Engineer: The target is the HMA domain of mercuric reductase from Pseudomonas fluorescens: MTEITVNGMTCTSCATHVKDALEKIPGVNAAVVSYPESRAQVMADTAVSHNQLLAAIAALGYQGS

The starting antibody Fv, numbered sequentially along each chain, is: VH: QVQLVQSGAEVKKPGSSVKVSCKASGGTLSNDPISWVRQAPGQGLEWMGWILAVVRLTNYAQKFQGRVIITADESSNTAYMELNSLKSEDTAVYYCAKNSLSRGSSPGEGGTLFLEIWGQGTMVTVSS VL: DIVLTQTPLSLPVSLGDQASISCRSSQSLLHSDGNNGLHWYLQKPGQSPKLLIYKISNRASGVPDRFSGSGSGTDFTLKISRVEAEDLGVYFCSQSSHSLGTTFGAGTKLELK

Predicted structure:
């Protein structure tokens, strides 16, 4: 499980969008995204790196760390 | 700096498909979304979708959902756009473009995507 | 969907004129669906579009300071303080929605009288 800080989410629908997009990535099994906590917890295969997840979050227009 | 070079002009019949390539040089296409944008003769710009190659994540404009397939081959540093079931109104110049992110100015703000680097365009003509 | 409406669609000018192009969004771009900016592109005749201004007022590399962008919410403006021959072409405003993707205005053609 990988934990990522996700900045720029302004509402619950933003968190749903991030969750749906992350779960479309091959090798991601599930994502739990919390708007109040600015956090994504990602369950993914070992082939999915932290940097790949950060790139996806950036492509959605958010800032991950 | 990254440059995007596209495949050459194509002439297609209605009902067929076209696949346009977009090769990046001076950098990798893997970590930034590569968008496809088209422009019919004398008309404006129409975004079709993007791919984030590193994770094979795609985002398609609703108008093209089901007709467009955007792919990437990381080993050749090339993105592709395939448009199926061509009609005469698909006659256009097709551009690939690299997205860049501008981050938010305040803590907790998100960013915005914009199209920083554009390919030279590929003319696709659909005629009987 | 977010619709961007540009006015005017055609803007005849003389060289040295000040020019002003408007872009109006059907929804606020401030905090709506995570989008927080409007961008401007210039397409000169026979060329690919090129980024001019990103995130309302930031000039892209190499863009002269006679270009300025302003606005917020739904109303945005691109100004050219002194039009030069190299500024002629079609200007597009654009926004990117996190969920809906990118949309463009219809374009404003800056042309000589």
């Amino acid at each position: 499980m990988t934990e990522i800080t996700v900045n720029g989410m302004t509402c619950t629908s933003c968190a749903t969008h991030v969750k749906d997009a992350l779960e479309k990535i091959p090798g991601v099994n599930a994502a739990v995204v919390s708007y109040p906590e600015s956090r994504a917890q990602v369950m993914a295969d070992t082939a999915v790196s932290h940097n790949q997840l950060l790139a996806a979050i950036a492509a959605l227009g958010y800032q991950g760390s | 700096q990254v440059q995007l070079v596209q495949s050459g002009a194509e002439v297609k019949k209605p009902g067929s498909s076209v696949k346009v390539s977009c090769k990046a040089s001076g950098g990798t296409l893997s970590n930034d979304p590569i968008s496809w944008v088209r422009q019919a003769p004398g008309q404006g710009l129409e975004w079709m979708g993007w791919i984030l190659a590193v994770v094979r994540l795609t985002n398609y404009a609703q108008k093209f959902q089901g007709r467009v397939i955007i792919t990437a081959d990381e080993s050749s540093n090339t993105a592709y756009m395939e448009l199926n079931s061509l009609k005469s109104e698909d006659t256009a110049v097709y551009y690939c473009a690299k997205n860049s992110l501008s981050r938010g100015s305040s803590p907790g703000e998100g960013g915005t995507l914009f199209l920083e680097i554009w390919g030279q365009g590929t003319m696709v003509t659909v005629s009987s | 969907d977010i619709v961007l409406t540009q006015t005017p669609l055609s803007l005849p000018v003389s060289l040295g004129d000040q020019a002003s192009i408007s872009c109006r969004s059907s929804q606020s771009l401030l905090h709506s669906d995570g989008n927080n900016g409007l961008h401007w592109y210039l397409q000169k005749p026979g060329q690919s579009p090129k980024l001019l201004i990103y995130k309302i007022s930031n000039r892209a590399s190499g863009v002269p300071d006679r270009f300025s962008g302003s606005g917020s919410g739904t109303d945005f403006t691109l100004k050219i303080s002194r039009v030069e021959a190299e500024d002629l072409g079609v200007y597009f405003c654009s926004q990117s929605s996190h969920s809906l993707g990118t949309t463009f205005g219809a374009g404003t053609k800056l042309e000589l009288k």

All structures and binding changes here are computed predictions rather than experimental observations.

The first candidate is VH V55S, in CDR-H2, where the valine rests against the target's Ile25 and Gln52. What happens?

Analyst: It is a poorer predicted binder, and its placement on the target is uncertain. Serine probably offers too little nonpolar surface for the target's isoleucine.

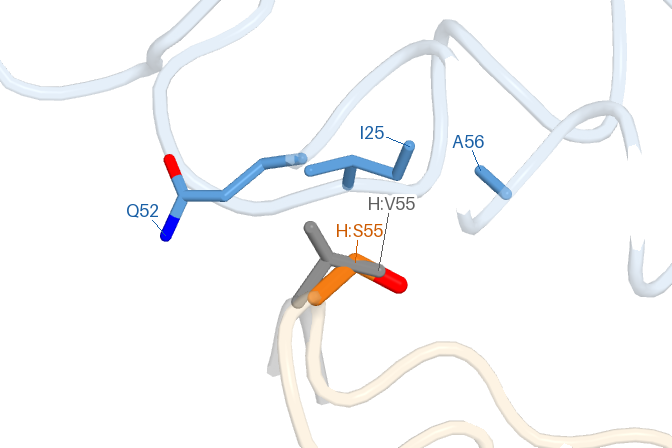
VH V55S is overlaid on the template's pose near target Ile25 and Gln52, with the old side chain gray, the new one orange and target residues blue. Throughout, dashed lines are the polar contacts of just the one model drawn; only those that persist from model to model count as bonds in the text.

Engineer: What about VL S99L, in CDR-L3? The serine only grazes target His17.

Analyst: Computed binding goes down. No reliable pose emerges, so it is only a guess that leucine is too bulky beside that helix.

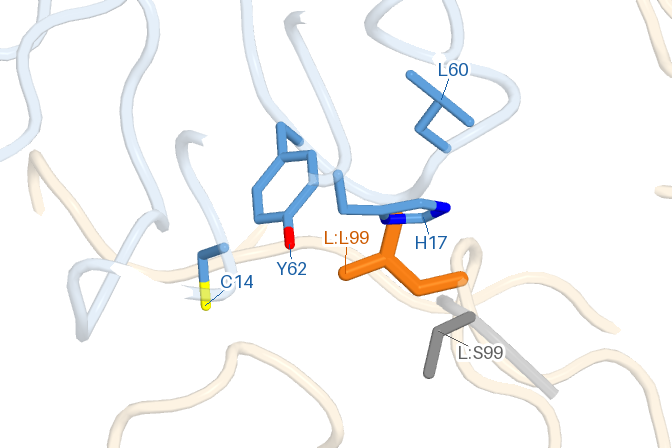
VL S99L is overlaid on the template's pose near target Cys14, His17, Leu60 and Tyr62.

Engineer: In CDR-H3, VH Leu101 lies against target Ala58. How does L101F fare?

Analyst: It brings a predicted gain and becomes the template. Phenylalanine keeps target Ala58 and also reaches Gly61, Tyr62 and Gln63. Its broad ring plausibly covers more of the surface where the helix gives way to a loop and strand.

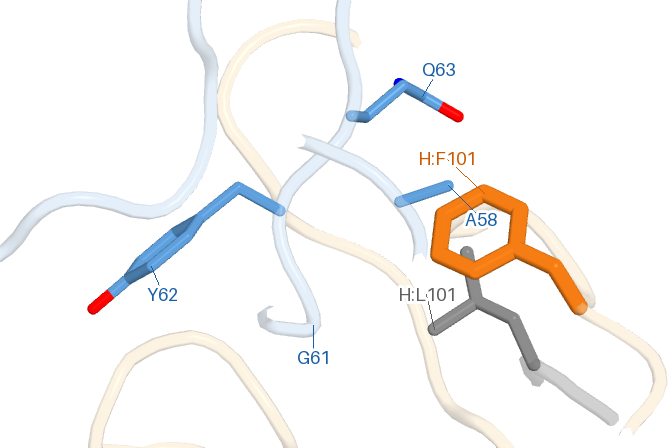
VH L101F is shown with target Ala58, Gly61, Tyr62 and Gln63.

Engineer: Next come VH R56A, in CDR-H2, and VL S97N, in CDR-L3. Neither original residue touches the target consistently.

Analyst: The pair makes a better predicted binder, and both edits carry forward. The new residues make no lasting contact either, so the contacts explain neither the gain nor which edit matters.

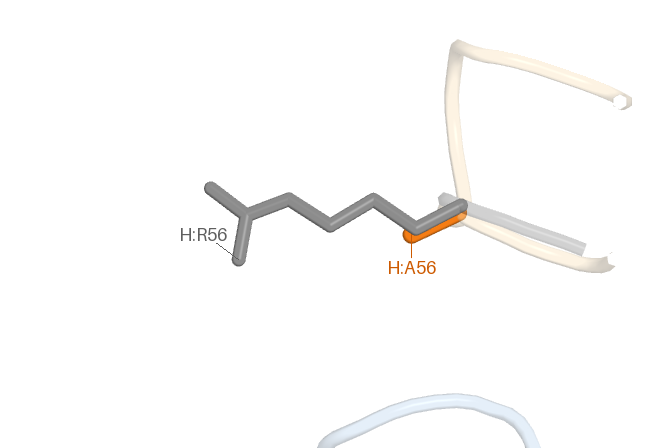
VH R56A is shown with no target residue close enough to draw.

Engineer: Suppose VH V55S is combined with VL L100P, in CDR-L3. The valine meets target Ile25 and Gln52, while the leucine has no regular contact.

Analyst: Computed binding falls sharply, and the pose is unreliable. Proline might distort its loop while serine weakens a nonpolar contact, but this candidate cannot separate the two.

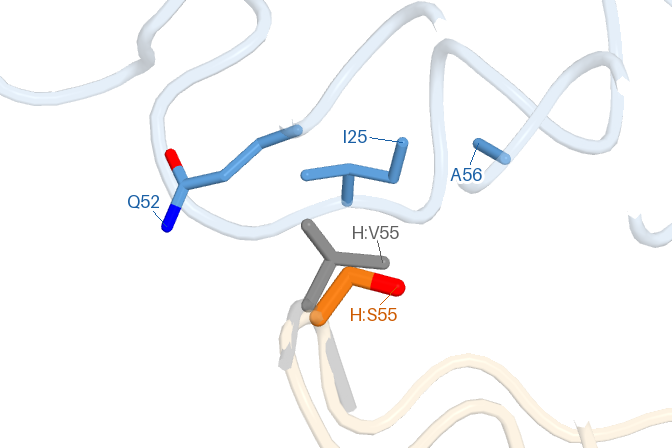
VH V55S is overlaid on the template's pose near target Ile25, Gln52 and Ala56.

Engineer: And reverting with VH F101L? The ring currently covers target Ala58, Gly61 and Tyr62.

Analyst: That is a predicted loss. Leucine merely brushes target Ala58, supporting the idea that the ring's extra reach matters. The template keeps phenylalanine.

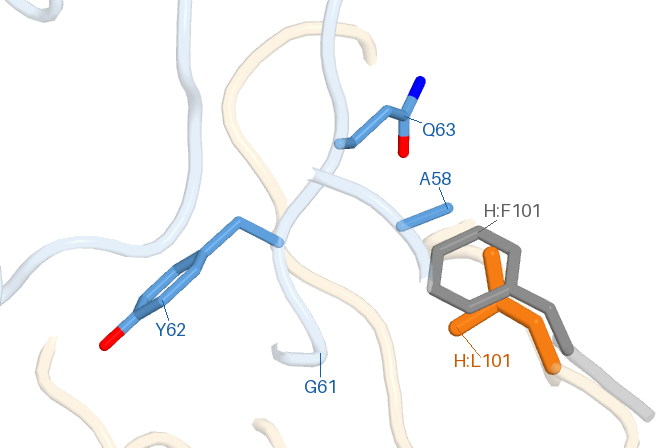
VH F101L is shown with target Ala58, Gly61, Tyr62 and Gln63.

Engineer: Now take VH G110P, in CDR-H3, with VL S96T, in CDR-L3. The glycine skims target Asn7, Gly8 and Gly61 through Gln63, and the serine has no stable contact.

Analyst: Computed binding goes up, and the template takes both. VH Pro110 sits against target Thr10, while VL Thr96 stays out of contact. VH Pro107 now meets target Asn7 and forms a backbone hydrogen bond with Gly8. VH Val54 gains a hydrogen bond to target Gln52, though VH Leu57 leaves target Lys24. Proline may stiffen CDR-H3 in a useful shape, but neither edit is tested alone.

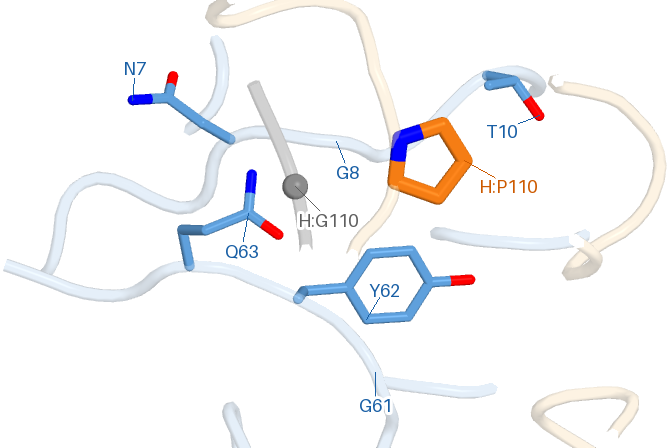
VH G110P is shown with target Asn7, Gly8, Thr10, Gly61, Tyr62 and Gln63.

Engineer: How about VH G111L with VL H98L? The CDR-H3 glycine shares a backbone hydrogen bond with target Gly61. The CDR-L3 histidine hydrogen-bonds to target Leu60's backbone and nestles against Leu60, Gly61 and Tyr62.

Analyst: The result is a far poorer predicted binder with no dependable pose. Leucine cannot replace histidine's side-chain hydrogen bond, and it may crowd the close backbone approach that glycine allows. Either edit could be responsible.

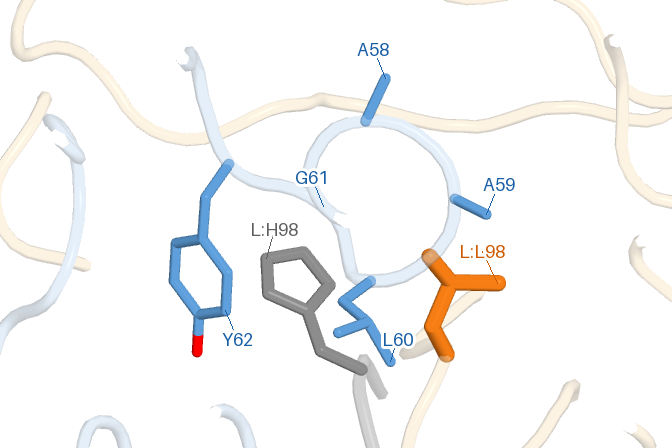
VL H98L is overlaid on the template's pose near target Ala58 through Tyr62.

Engineer: In this template, VL Ser99 sits directly against target His17. What does S99L do here?

Analyst: It causes a large predicted loss. Leucine still touches target His17, while VH Pro107 loses target Asn7 and VH Leu57 regains target Lys24. The extra bulk may nudge the antibody out of position.

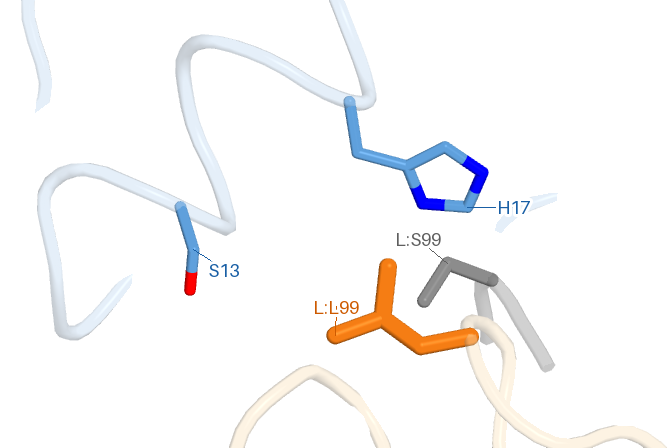
VL S99L is shown with target Ser13 and His17.

Engineer: VH Asn99, in CDR-H3, has no persistent contact with the target. What comes of N99Q?

Analyst: This is a much better predicted binder, and it becomes the template. Glutamine hydrogen-bonds to the backbone of target Ala59, near the helix's end. Its extra methylene probably brings the amide within reach. VH Leu113 also picks up target Gly61, while VH Trp50 gives up target Ala59.

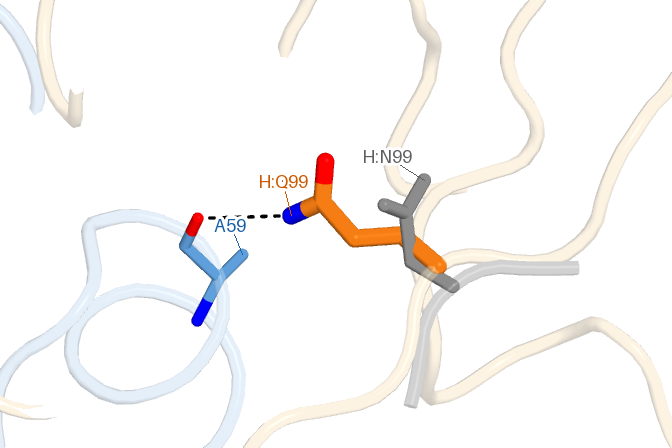
VH N99Q is shown with target Ala59.

Engineer: With that glutamine present, what about VH V55S plus VL L100P? The valine still meets target Ile25 and Gln52, and the leucine has no steady partner.

Analyst: Again there is a large predicted loss, with no trustworthy pose. The glutamine apparently cannot compensate for this pair.

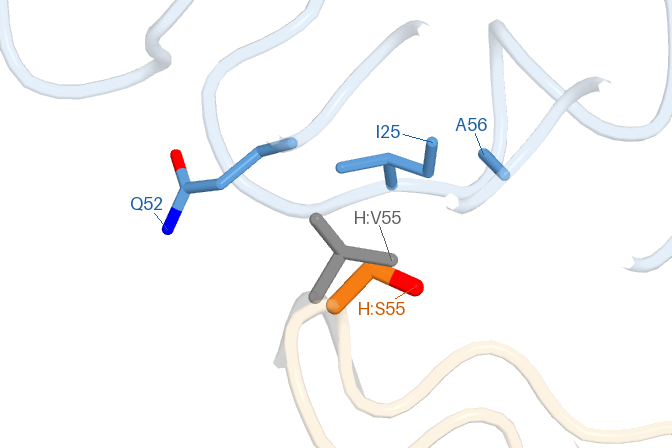
VH V55S is overlaid on the template's pose beside target Ile25, Gln52 and Ala56.

Engineer: And VH V55S alone, replacing the same valine against target Ile25 and Gln52?

Analyst: Computed binding drops steeply. Serine still touches target Ile25 and hydrogen-bonds to Gln52's backbone. New contacts form from VH Asn31, Ala56 and Leu57 to target Asn51, Pro26 and Ala56, respectively. However, VH Trp50, Phe101 and Pro107 lose target Leu60, Ala58 and Asn7. The added hydrogen bonds seem a poor trade for valine's nonpolar fit.

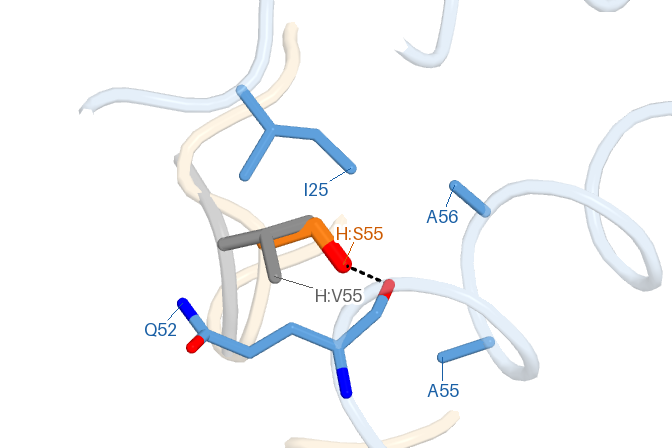
VH V55S is shown with target Ile25, Gln52, Ala55 and Ala56.

Engineer: VL Ser99 still leans on target His17. How does S99L fare in the current template?

Analyst: It is a much poorer predicted binder. Leucine keeps the contact with target His17, so the contacts do not explain the drop, though its size or greasiness may be unsuitable.

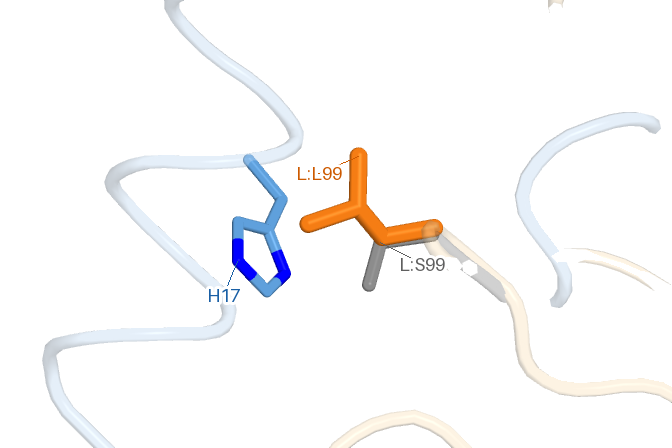
VL S99L is shown with target His17.

Engineer: Consider VH F101L with VL L100P. The ring spans target Ala58, Gly61, Tyr62 and Gln63, while the VL leucine makes no consistent contact.

Analyst: Computed binding goes far down, and the antibody adopts a different pose. VH Leu101 now meets target Glu23, and VL Pro100 grazes target Pro26 and Ala47. Both edits may help unsettle the original arrangement.

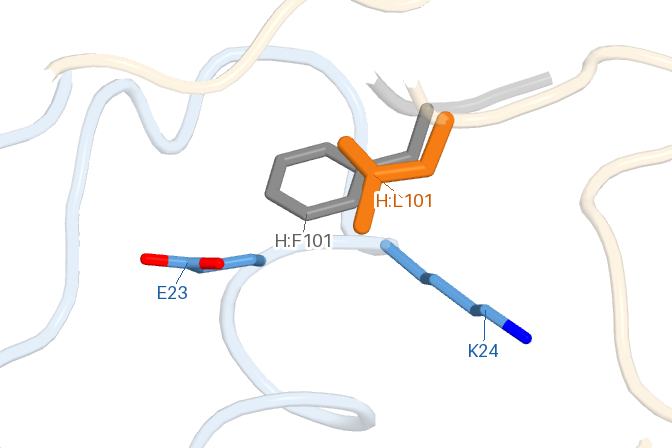
VH F101L is shown near target Glu23 and Lys24, with the template overlaid on the new pose.

Engineer: What about VL L100P by itself, given that the leucine has no lasting hold on the target?

Analyst: It alone gives a large predicted loss, and the pose is uncertain. Proline restricts the backbone and removes its amide hydrogen, which could misshape the loop carrying VL His98 and Ser99.

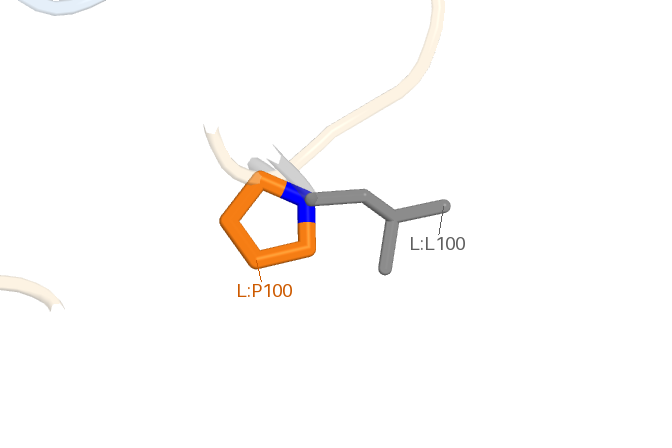
VL L100P is overlaid on the template's pose, with no target residue close enough to draw.

Engineer: Now pair VL D33G, in CDR-L1, with VL S99T. The aspartate rests on target Cys11 and the serine on target His17.

Analyst: Together they make a far poorer predicted binder. Glycine only skims target Thr10 and Cys14, while threonine keeps His17. VH Trp50 gains target Ala59 and VH Pro110 gains target Gly8, but VH Pro107 loses target Asn7. Losing the Cys11 contact, adding bulk beside His17, or both could account for it.

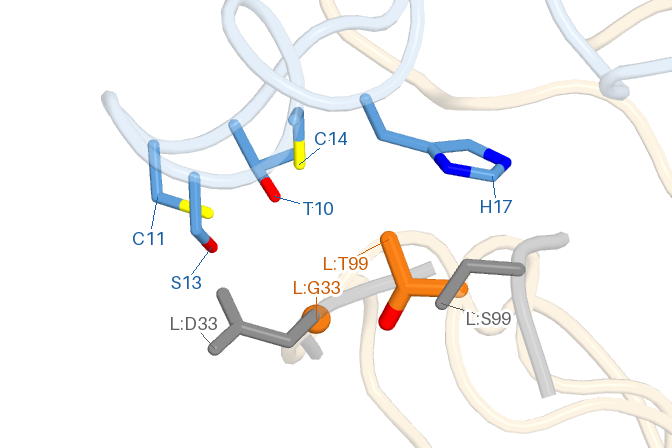
VL D33G and VL S99T are shown with target Thr10, Cys11, Ser13, Cys14 and His17.

Engineer: Which design is best overall?

Analyst: The one carrying VH R56A, N99Q, L101F and G110P with VL S96T and S97N. It is a far better predicted binder than the start, with a confidently modelled interface. Its sequence is: VH: QVQLVQSGAEVKKPGSSVKVSCKASGGTLSNDPISWVRQAPGQGLEWMGWILAVVALTNYAQKFQGRVIITADESSNTAYMELNSLKSEDTAVYYCAKQSFSRGSSPGEPGTLFLEIWGQGTMVTVSS VL: DIVLTQTPLSLPVSLGDQASISCRSSQSLLHSDGNNGLHWYLQKPGQSPKLLIYKISNRASGVPDRFSGSGSGTDFTLKISRVEAEDLGVYFCSQTNHSLGTTFGAGTKLELK

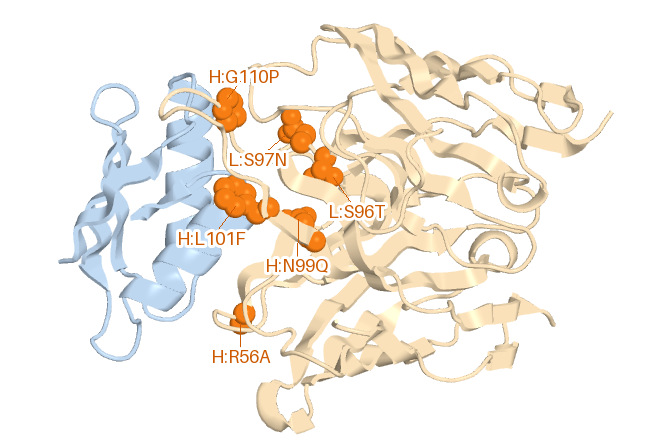
The final complex shows the target in pale blue, the binder in pale orange and side chains changed from the start as orange spheres.

Engineer: What does this target want from a binder?

Analyst: The predictions favor close coverage of target Ala58 through Gln63. That means an aromatic ring at VH 101 and an amide at VH 99 long enough to reach target Ala59's backbone. VH Gly111 and VL His98 hydrogen-bond to the same stretch and look worth keeping, though they are only changed together.

The target's Ile25 appears to suit a nonpolar side chain such as VH Val55, and its His17 a small one such as VL Ser99. VH Pro107 and Pro110 cover target Asn7, Gly8 and Thr10, and VL Asp33 covers target Cys11, though their individual contributions are untested.

The predictions disfavor serine at VH 55, leucine at VH 101 or VL 99, and proline at VL 100, a position that matters even without steady contact with the target.